# Mutating an antibody Fv against a MarR family regulator

The target was a MarR family transcriptional regulator from unclassified Candidatus Bathyarchaeota.

Target sequence: MHVIMTYGKDSFDRKLPEDFSLLCMLSNLGVTSRETALSSEEIAERIHLQTDSIARLITKLIDKGLVASIEVENIEKFYVTLDGVRRVLTLYS

Starting Fv, with VH and VL each numbered sequentially: VH: EVQLVESGGVVVQPGGSLRLSCAASGFTFSKSGMSWVRQAPGKGLEWVSLIRARLYFTYYADSVKGRFTISRDNSKNSLYLQMSSLRAEDTALYYCASDNYNGERPYFNVLQVWGKGTTVTVSS VL: DIQMTQSPSSLSASVGDRVTITCQASQVIVIDLNWYQQKPGKAPKLLIYDASKLHTGVPSRFSGSGSGTDFTFTISSLQPEDIATYYCQQYLEDVWTFGPGTKVDIK

Backbone model:
């Protein structure tokens, strides 16, 4: 998935890193709290990516502190942390 | 006291192999990302490799990819760098560095704690 | 890999001067940039993380700014103990890169 990004006054077709692109999509979907957390399968359905790709990207985002995981009824679910939301907002400022 | 202590640096011949070790203490090693950073005499810093704490994903600078292997043993609070096919340009002071200080405020993408380094010299 | 450049490569300034160092990335790195200080014969020390956040215990005369590809590190009033080489480092992707360094001396 390509994201067209405007930086400063210039428009250009530059791809974000895959994990950062996922971060932006999760933040835009409101997956930003324990209550709105989604499983890998739910994320894959919403953004049309393969589950294996989601798992790899989520792990990178957790390692960066931008996504957190919780367990709900034996299912691991994920949400964007406050640091993650702040990072996404820096892109749009 | 938070501490990283590197060891294993010696003089080796080109084409040789060497294993560096780094012993960690005073912080939660198992939750910390770990890196090797090197500095050739009189030169700048060069990041060499990273191993993440979750799922142990490993990453390498292009200059060492395929020749160096980073690994960790959380039960021994130890980080390793297995080096092979050594070249003269691998001559450097090798630092061990960590993203975590006490585990109280983890900074996932920084090099917050550094050792004093161990010297590797690749010389004919 | 993402290449980093720094300007100037070296500088000399007087105690009390404002010192500015710039760092440029070969591609957009958002704010995924840290600044380190290395004094002669010592291991590097983290000063600034995430482009602008001051690491604990670092004097307030040090600051960082910027986003995207262009970043600035500033010492508002140079002190004798600030003689060092300063490095930027990007972490956008998991293959990290240091800049070449800027050596700061006192006149």
């Amino acid at each position: 998935m390509h994201v067209i990004m405007t930086y400063g006054k210039d428009s250009f077709d530059r791809k974000l890193p895959e994990d950062f692109s996922l971060l932006c999509m999760l933040s835009n979907l409101g997956v930003t709290s324990r209550e709105t957390a989604l499983s890998s399968e739910e994320i894959a359905e919403r953004i049309h990516l393969q589950t294996d790709s989601i798992a790899r990207l989520i792990t990178k985002l957790i390692d960066k502190g931008l996504v957190a995981s919780i367990e709900v009824e034996n299912i691991e679910k994920f949400y964007v942390t406050l640091d993650g939301v702040r990072r996404v907002l820096t892109l749009y400022s | 006291e938070v501490q990283l202590v590197e060891s294993g640096g010696v003089v080796v011949q080109p084409g040789g192999s060497l294993r560096l070790s780094c012993a960690a203490s005073g912080f939660t090693f198992s939750k910390s990302g770990m890196s090797w950073v090197r500095q050739a005499p009189g030169k700048g810093l060069e990041w060499v490799s990273l191993i993440r704490a979750r799922l142990y994903f490993t990453y390498y600078a292009d200059s060492v990819k395929g020749r160096f292997t980073i690994s960790r043993d959380n039960s021994k609070n130890s980080l390793y760098l297995q080096m092979s096919s050594l070249r003269a340009e691998d001559t450097a002071l090798y630092y061990c560095a960590s993203d975590n200080y006490n585990g109280e405020r983890p900074y996932f993408n920084v090099l917050q704690v550094w050792g004093k380094g161990t010297t590797v010299t690749v010389s004919s | 890999d993402i290449q980093m450049t720094q300007s100037p490569s070296s500088l000399s300034a007087s105690v009390g001067d404002r010192v500015t160092i710039t760092c440029q990335a070969s591609q957009v790195i958002v704010i995924d940039l840290n600044w380190y200080q290395q004094k002669p014969g010592k291991a590097p020390k983290l000063l600034i993380y995430d482009a602008s956040k001051l690491h604990t215990g670092v004097p307030s005369r040090f600051s960082g700014s910027g986003s995207g590809t262009d970043f600035t590190f500033t010492i508002s009033s140079l002190q004798p103990e600030d003689i060092a080489t300063y490095y930027c480092q990007q972490y956008l992707e998991d293959v990290w890169t240091f800049g070449p360094g800027t050596k700061v001396d006192i006149k």

All structures and outcomes came from computation, not from laboratory measurement.

## Round 1: VH Arg54 to Met; VL Asp32 to Asn, Leu92 to Thr

These mutations altered CDR-H2, CDR-L1 and CDR-L3 of the starting design, which had no reliable pose to define its contacts. Given all three, binding was expected to diminish. The variant could not be placed reliably either, so the decline went unexplained.

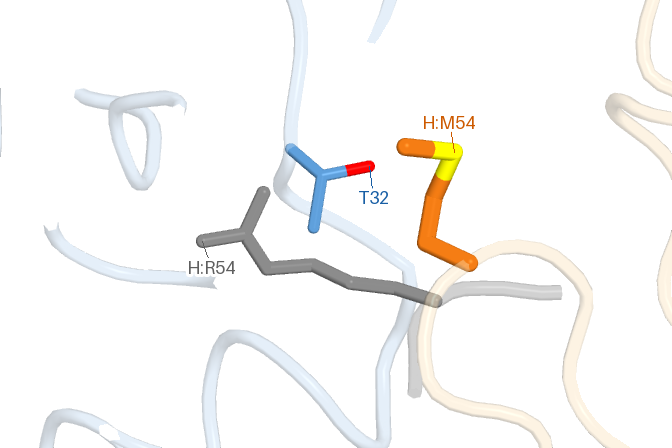
VH Arg54 to Met near target Thr32, with the binders superimposed, the old side chain gray, the new one orange and the target blue. Throughout, dashed lines are the polar contacts of just the one model drawn; the text counts only contacts that most of the models share.

## Round 2: VH Phe57 to Asp; VL Gln27 to Trp, Val28 to Asp

Two acids and a tryptophan replaced CDR-H2 and CDR-L1 residues whose partners were unknown. Against the target, the variant was predicted to perform worse than the starting design. Its position remained uncertain, and no single mutation could be blamed.

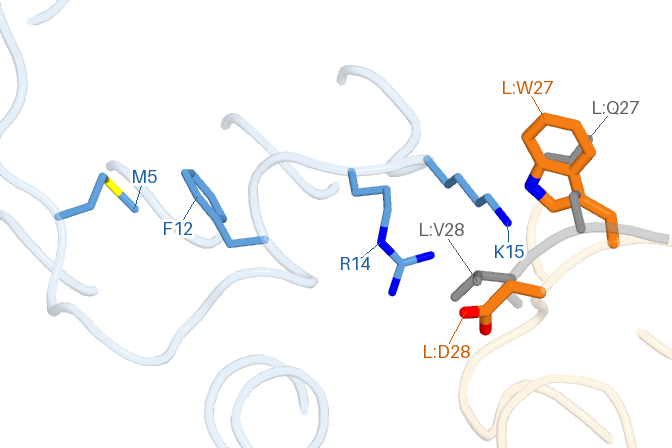
VL Gln27 to Trp and Val28 to Asp, with target Met5, Phe12, Arg14 and Lys15.

## Round 3: VH Leu55 to Val

VH Leu55 in CDR-H2, with no assignable contacts, was shortened to valine. Modeling suggested that this loosened binding. Neither pose was dependable enough to show why, and the starting design remained the current lead.

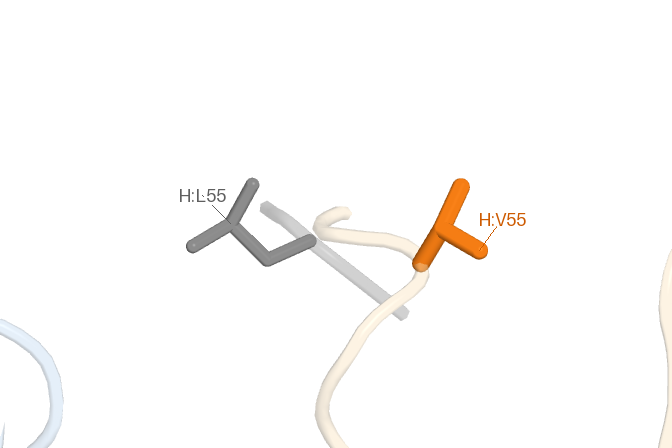
VH Leu55 to Val in superimposed binders, with no target residue near enough to draw.

## Round 4: VH Asn109 to Ala

VH Asn109 in CDR-H3, also without defined partners, became alanine. The predicted interface was likely better than that of the current lead, and the mutation was kept. The Fv now had a credible pose, with VH Ala109 grazing target Asp63. So slight a contact suggested an indirect benefit, perhaps a smaller side chain letting the loop settle.

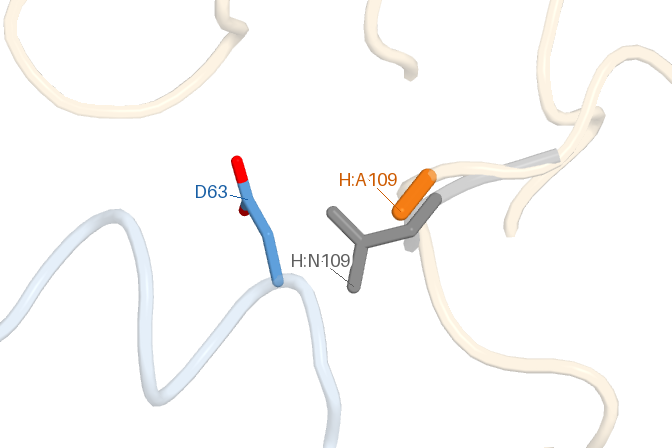
VH Asn109 to Ala in superimposed binders, with target Asp63.

## Round 5: VH Tyr59 to Arg, Arg105 to Met; VL Val28 to Gln

VH Tyr59 in CDR-H2 had brushed target Arg56, and VH Arg105 in CDR-H3 had formed a salt bridge with target Asp83, near Arg86. VL Val28 had rested against target Tyr7, Phe12 and Arg14. The three mutations made the Fv a much looser predicted binder. It no longer had a reliable pose, possibly because a charge pair and a nonpolar contact were removed together.

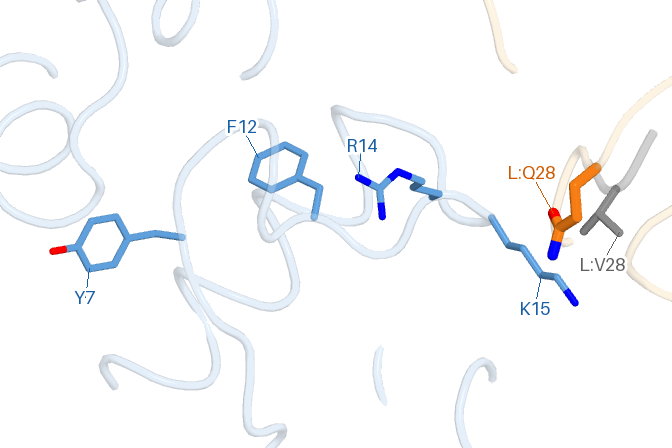
VL Val28 to Gln, with target Tyr7, Phe12, Arg14 and Lys15.

## Round 6: VH Pro106 to Arg, Phe108 to Arg

In CDR-H3, Pro106 had lacked a steady partner, while Phe108 had packed against target Ile62 and Asp63, sharing a backbone hydrogen bond with the latter. Checked in silico, the two arginines looked like an upgrade and were retained.

VH Arg108 formed a salt bridge with target Asp63, whose backbone now bonded to VH Ala109. VH Arg106 only skimmed target Lys64, and VH Tyr107 left target Gly65. The rearrangement around target Asp63 may have helped, but neither mutation was tested alone.

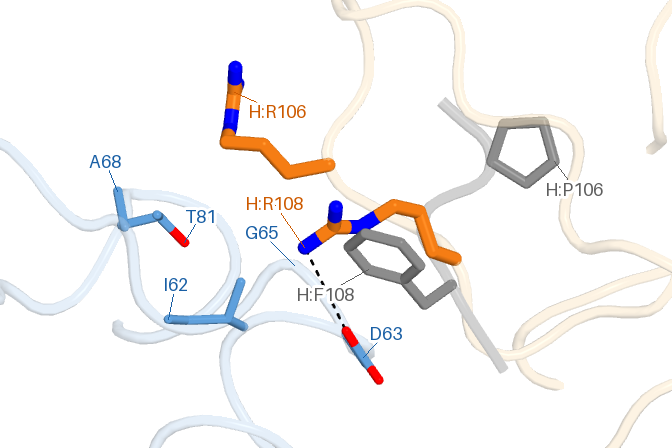
VH Pro106 to Arg and Phe108 to Arg, with target Ile62, Asp63 and Gly65.

## Round 7: VH Tyr107 to Pro

VH Tyr107 in CDR-H3 had no consistent target contact. Given proline there, binding was expected to be essentially unaltered, and the current lead stood. The proline packed against target Lys64, apparently adding too little to matter alone.

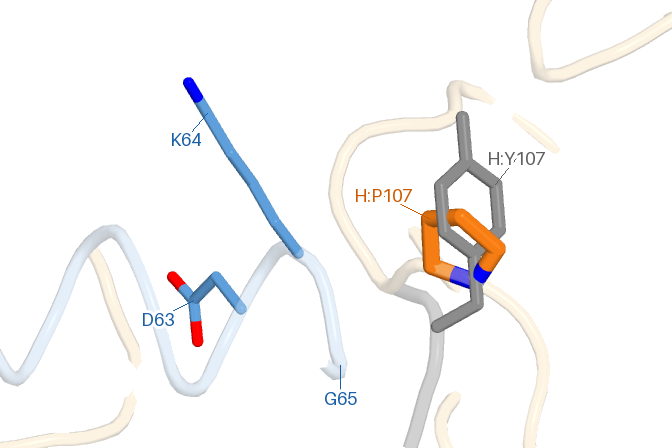
VH Tyr107 to Pro, with target Asp63, Lys64 and Gly65.

## Round 8: VH Phe57 to Ile; VL Asp50 to Tyr

VH Phe57 had covered target Ala55, Arg56 and Thr59, and VL Asp50 in CDR-L2 had formed a salt bridge with target Arg87. The variant was predicted to perform worse than the current lead.

VH Ile57 no longer reached target Ala55, and VL Val30 left target Phe20. VL Tyr50 packed against target Arg87 and hydrogen-bonded to it and to the backbone of target Lys64. These gains may not have repaid the lost packing and charge pairing, although the two mutations' effects could not be separated.

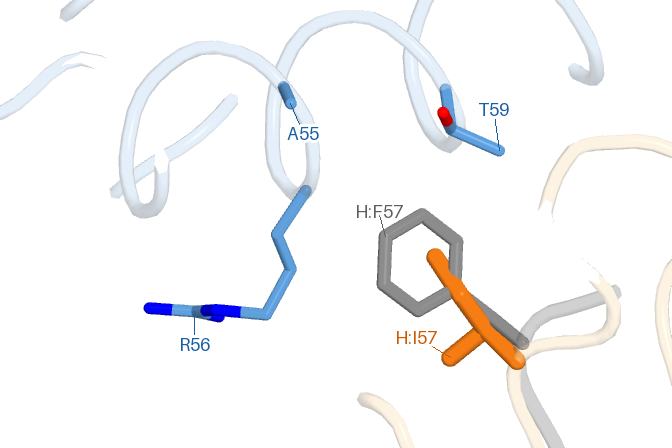
VH Phe57 to Ile, with target Ala55, Arg56 and Thr59.

## Round 9: VL Leu92 to Val

VL Leu92 in CDR-L3 had lain against target Pro17 and Phe20, its backbone hydrogen-bonded to target Lys64. The modeled complex suggested that valine tightened binding, and it was carried forward.

VL Val92 gave up target Phe20 but added a backbone hydrogen bond to target Lys60, while VL Val30 shifted from target Leu91 to Pro17. The shorter side chain may have let VL seat differently, though mixed gains and losses elsewhere left the cause uncertain.

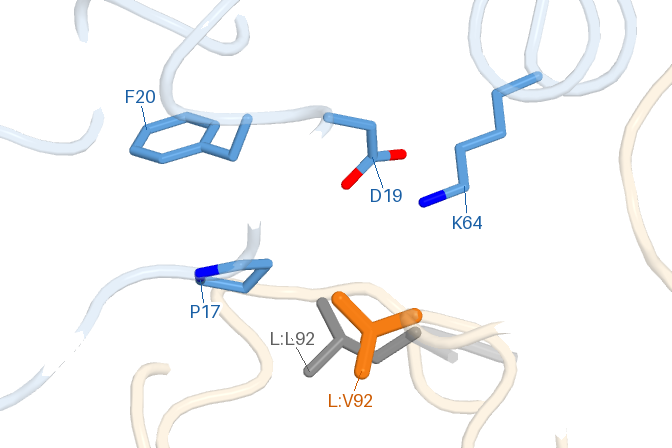
VL Leu92 to Val, with target Pro17, Asp19, Phe20 and Lys64.

## Round 10: VH Phe57 to His

Histidine replaced the CDR-H2 phenyl ring that lay along target Ala55, Arg56 and Thr59. The predicted interface was likely equal to that of the current lead, which kept phenylalanine. VH His57 packed against only target Arg56. Gains elsewhere, including a backbone bond between VH Ala109 and target Asp63, may have compensated.

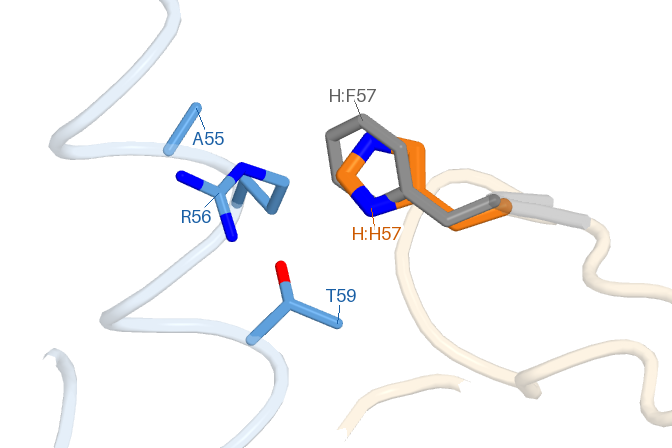
VH Phe57 to His, with target Ala55, Arg56 and Thr59.

## Round 11: VL Val30 to Phe

VL Val30 in CDR-L1 had touched target Tyr7, Pro17 and Phe20. Phenylalanine made the Fv a tighter predicted binder and joined the current lead.

The ring spanned target Leu16, Pro17, Phe20 and Leu91, probably filling this hydrophobic patch more fully. Among other shifts, VH Arg106 gained a salt bridge with target Asp83 and VH Ala109 regained its backbone bond, while VL Asp50 lost its bridge to target Arg87.

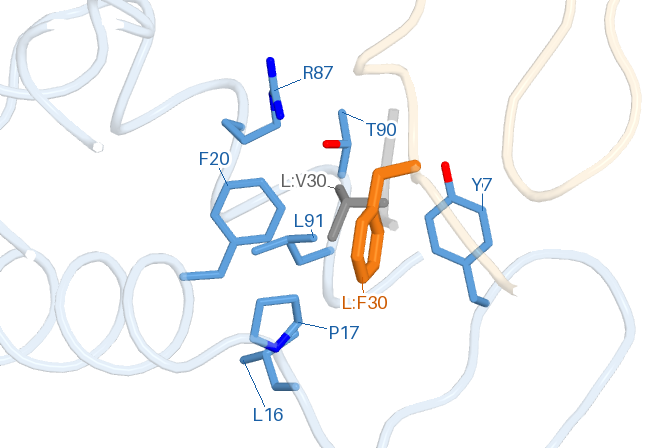
VL Val30 to Phe, with target Tyr7, Leu16, Pro17, Phe20 and Leu91.

## Round 12: VH Arg106 to Pro

VH Arg106 had paired with target Asp83 while lying near the positive target Arg86. Checked in silico, reverting to proline looked like a wash, so arginine stayed. The proline only grazed target Lys64, Gly65 and Asp83. Relief from repulsion may have offset the lost salt bridge.

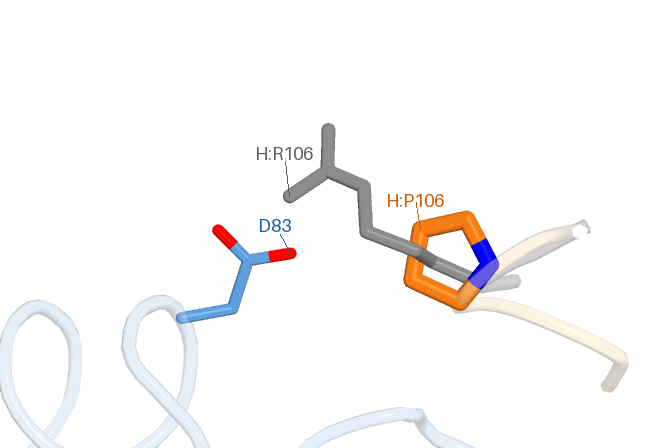
VH Arg106 to Pro, with target Asp83.

## Round 13: VH Leu55 to Arg; VL Phe30 to Tyr, Tyr91 to Thr

VH Leu55 had skimmed target Ala55 and Thr59, VL Phe30 had filled the hydrophobic patch, and VL Tyr91 in CDR-L3 had leaned on target Lys64. Given these mutations, binding was expected to stay about the same, and none was kept.

VL Tyr30 and VH Arg55 preserved their predecessors' contacts, while VL Thr91 scarcely reached target Lys64. Two salt bridges disappeared elsewhere, perhaps balanced by VL Val92 meeting target Phe20.

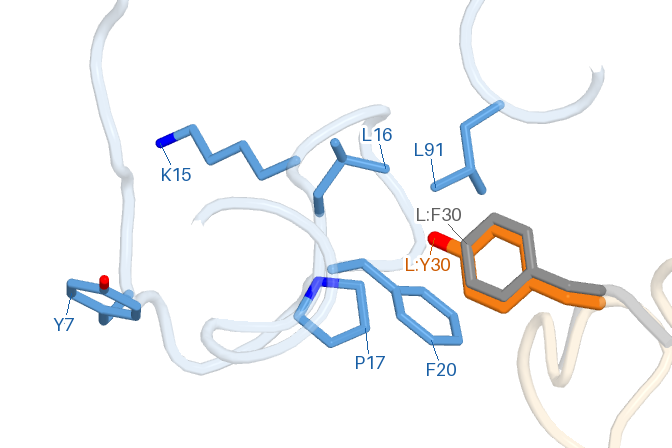
VL Phe30 to Tyr, with target Tyr7, Leu16, Pro17, Phe20 and Leu91.

## Round 14: VH Ala109 to Thr; VL Phe30 to Arg

VH Ala109 had shared a backbone bond with target Asp63, and VL Phe30 had covered target Leu16, Pro17, Phe20 and Leu91. The predicted interface was likely far worse than that of the current lead.

Within the patch, VL Arg30 retained only target Phe20. VH Thr109 packed against target Lys64 but lost the backbone bond. A charge on nonpolar surface, added bulk in CDR-H3, or both could have been responsible.

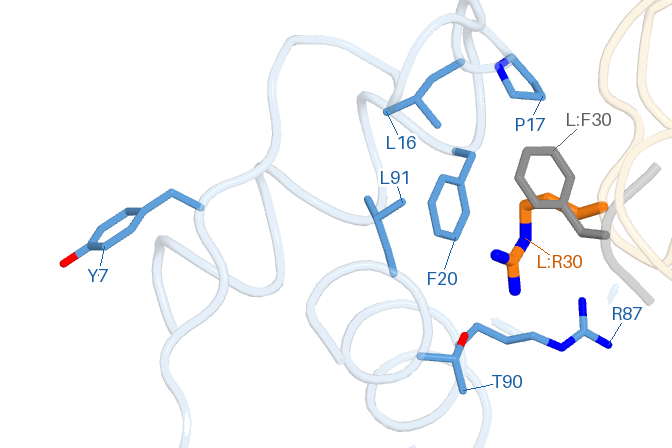
VL Phe30 to Arg, with target Leu16, Pro17, Phe20, Arg87 and Leu91.

## Round 15: VH Arg106 to Pro, Tyr107 to Pro, Gln112 to Asn

In CDR-H3, Arg106 had paired with target Asp83, Tyr107 had brushed target Asp63, and Gln112 had made no lasting contact. The modeled complex suggested tighter binding, and all three mutations were adopted.

Only VH Pro107 made steady contact, against target Lys64, and VH Arg108 lost its salt bridge with target Asp63. Adjacent prolines may have stiffened the loop in a useful shape. Each had been neutral alone in earlier designs, and a contribution from VH Asn112 could not be excluded.

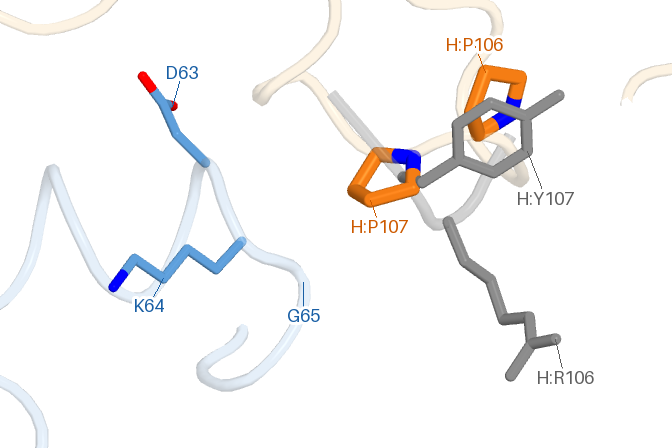
VH Arg106 to Pro and Tyr107 to Pro in superimposed binders, with target Asp63, Lys64 and Gly65.

## Round 16: VL Phe30 to Tyr

This mutation added a hydroxyl to the ring lying on target Leu16, Pro17, Phe20 and Leu91. The variant was predicted to perform on par with the current lead, and phenylalanine stayed. Tyrosine touched the same residues, suggesting that the ring mattered and the hydroxyl added little.

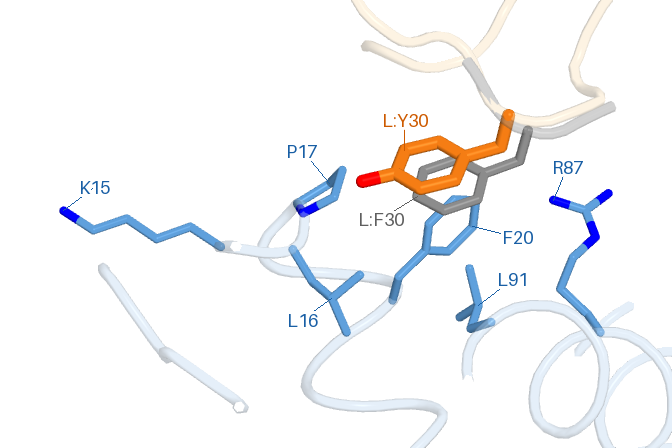
VL Phe30 to Tyr, with target Leu16, Pro17, Phe20, Arg87 and Leu91.

## Round 17: VL Glu93 to Ser

VL Glu93 in CDR-L3 had formed a salt bridge with target Lys60. Serine made predicted binding neither tighter nor looser and was not kept. It scarcely reached that lysine, but the backbone of VL Val92 gained a hydrogen bond to it, possibly making up the difference.

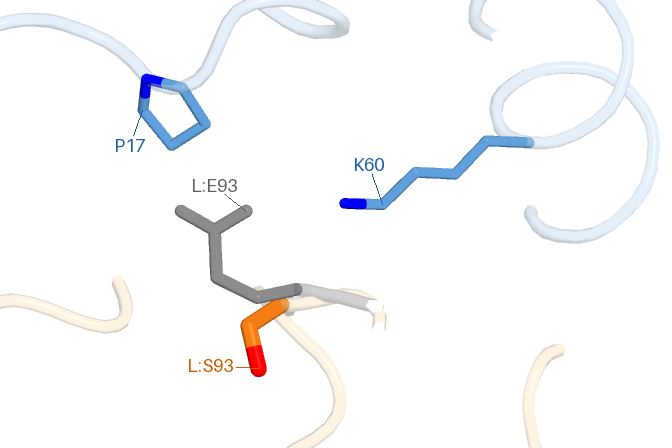
VL Glu93 to Ser, with target Pro17 and Lys60.

## The final design and the target's preferences

The best design came from round 15, with a confidently modeled interface and far better predicted binding than the start. It carried VH Tyr107 to Pro, Phe108 to Arg, Asn109 to Ala and Gln112 to Asn, plus VL Val30 to Phe and Leu92 to Val.

Final sequence: VH: EVQLVESGGVVVQPGGSLRLSCAASGFTFSKSGMSWVRQAPGKGLEWVSLIRARLYFTYYADSVKGRFTISRDNSKNSLYLQMSSLRAEDTALYYCASDNYNGERPPRAVLNVWGKGTTVTVSS VL: DIQMTQSPSSLSASVGDRVTITCQASQVIFIDLNWYQQKPGKAPKLLIYDASKLHTGVPSRFSGSGSGTDFTFTISSLQPEDIATYYCQQYVEDVWTFGPGTKVDIK

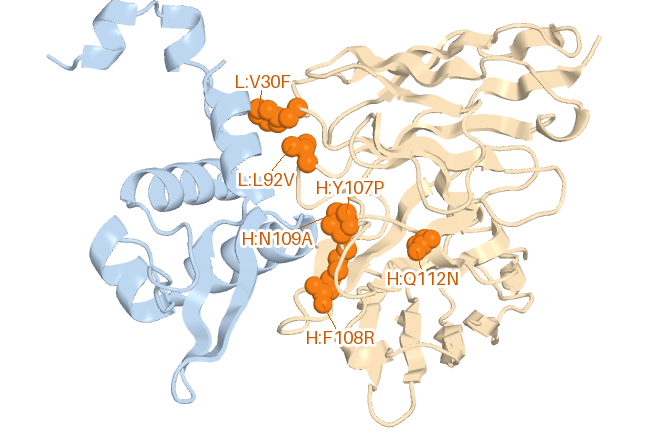
The final complex, with the target pale blue, the binder pale orange and side chains differing from the start as orange spheres.

The predictions favored an aromatic ring, phenylalanine or tyrosine, at VL position 30 against target Leu16, Pro17, Phe20 and Leu91, and valine over leucine at VL position 92. Around target Asp63 and Lys64, they favored a proline-containing CDR-H3 with a small residue at VH position 109, where the backbones of VH Arg108 and Ala109 bonded to that of target Asp63.

Complementary charges completed the modeled interface, although most were never tested alone. VH Arg52, Arg54 and Arg105 paired with target Asp63, Glu76 and Asp83, respectively. VL Asp32 met target Lys64 and Arg87, and VL Glu93 and Asp94 shared target Lys60. VH Phe57 covered the helix around target Arg56, where histidine also served.

The salt bridges from VH Arg106 and VL Glu93 appeared dispensable. The predictions disfavored valine at VH position 55 in the starting design, as well as combinations that removed the charges of VH Arg54, VH Arg105, VL Asp32 or VL Asp50, took the ring from VH position 57, or coupled arginine at VL position 30 with threonine at VH position 109.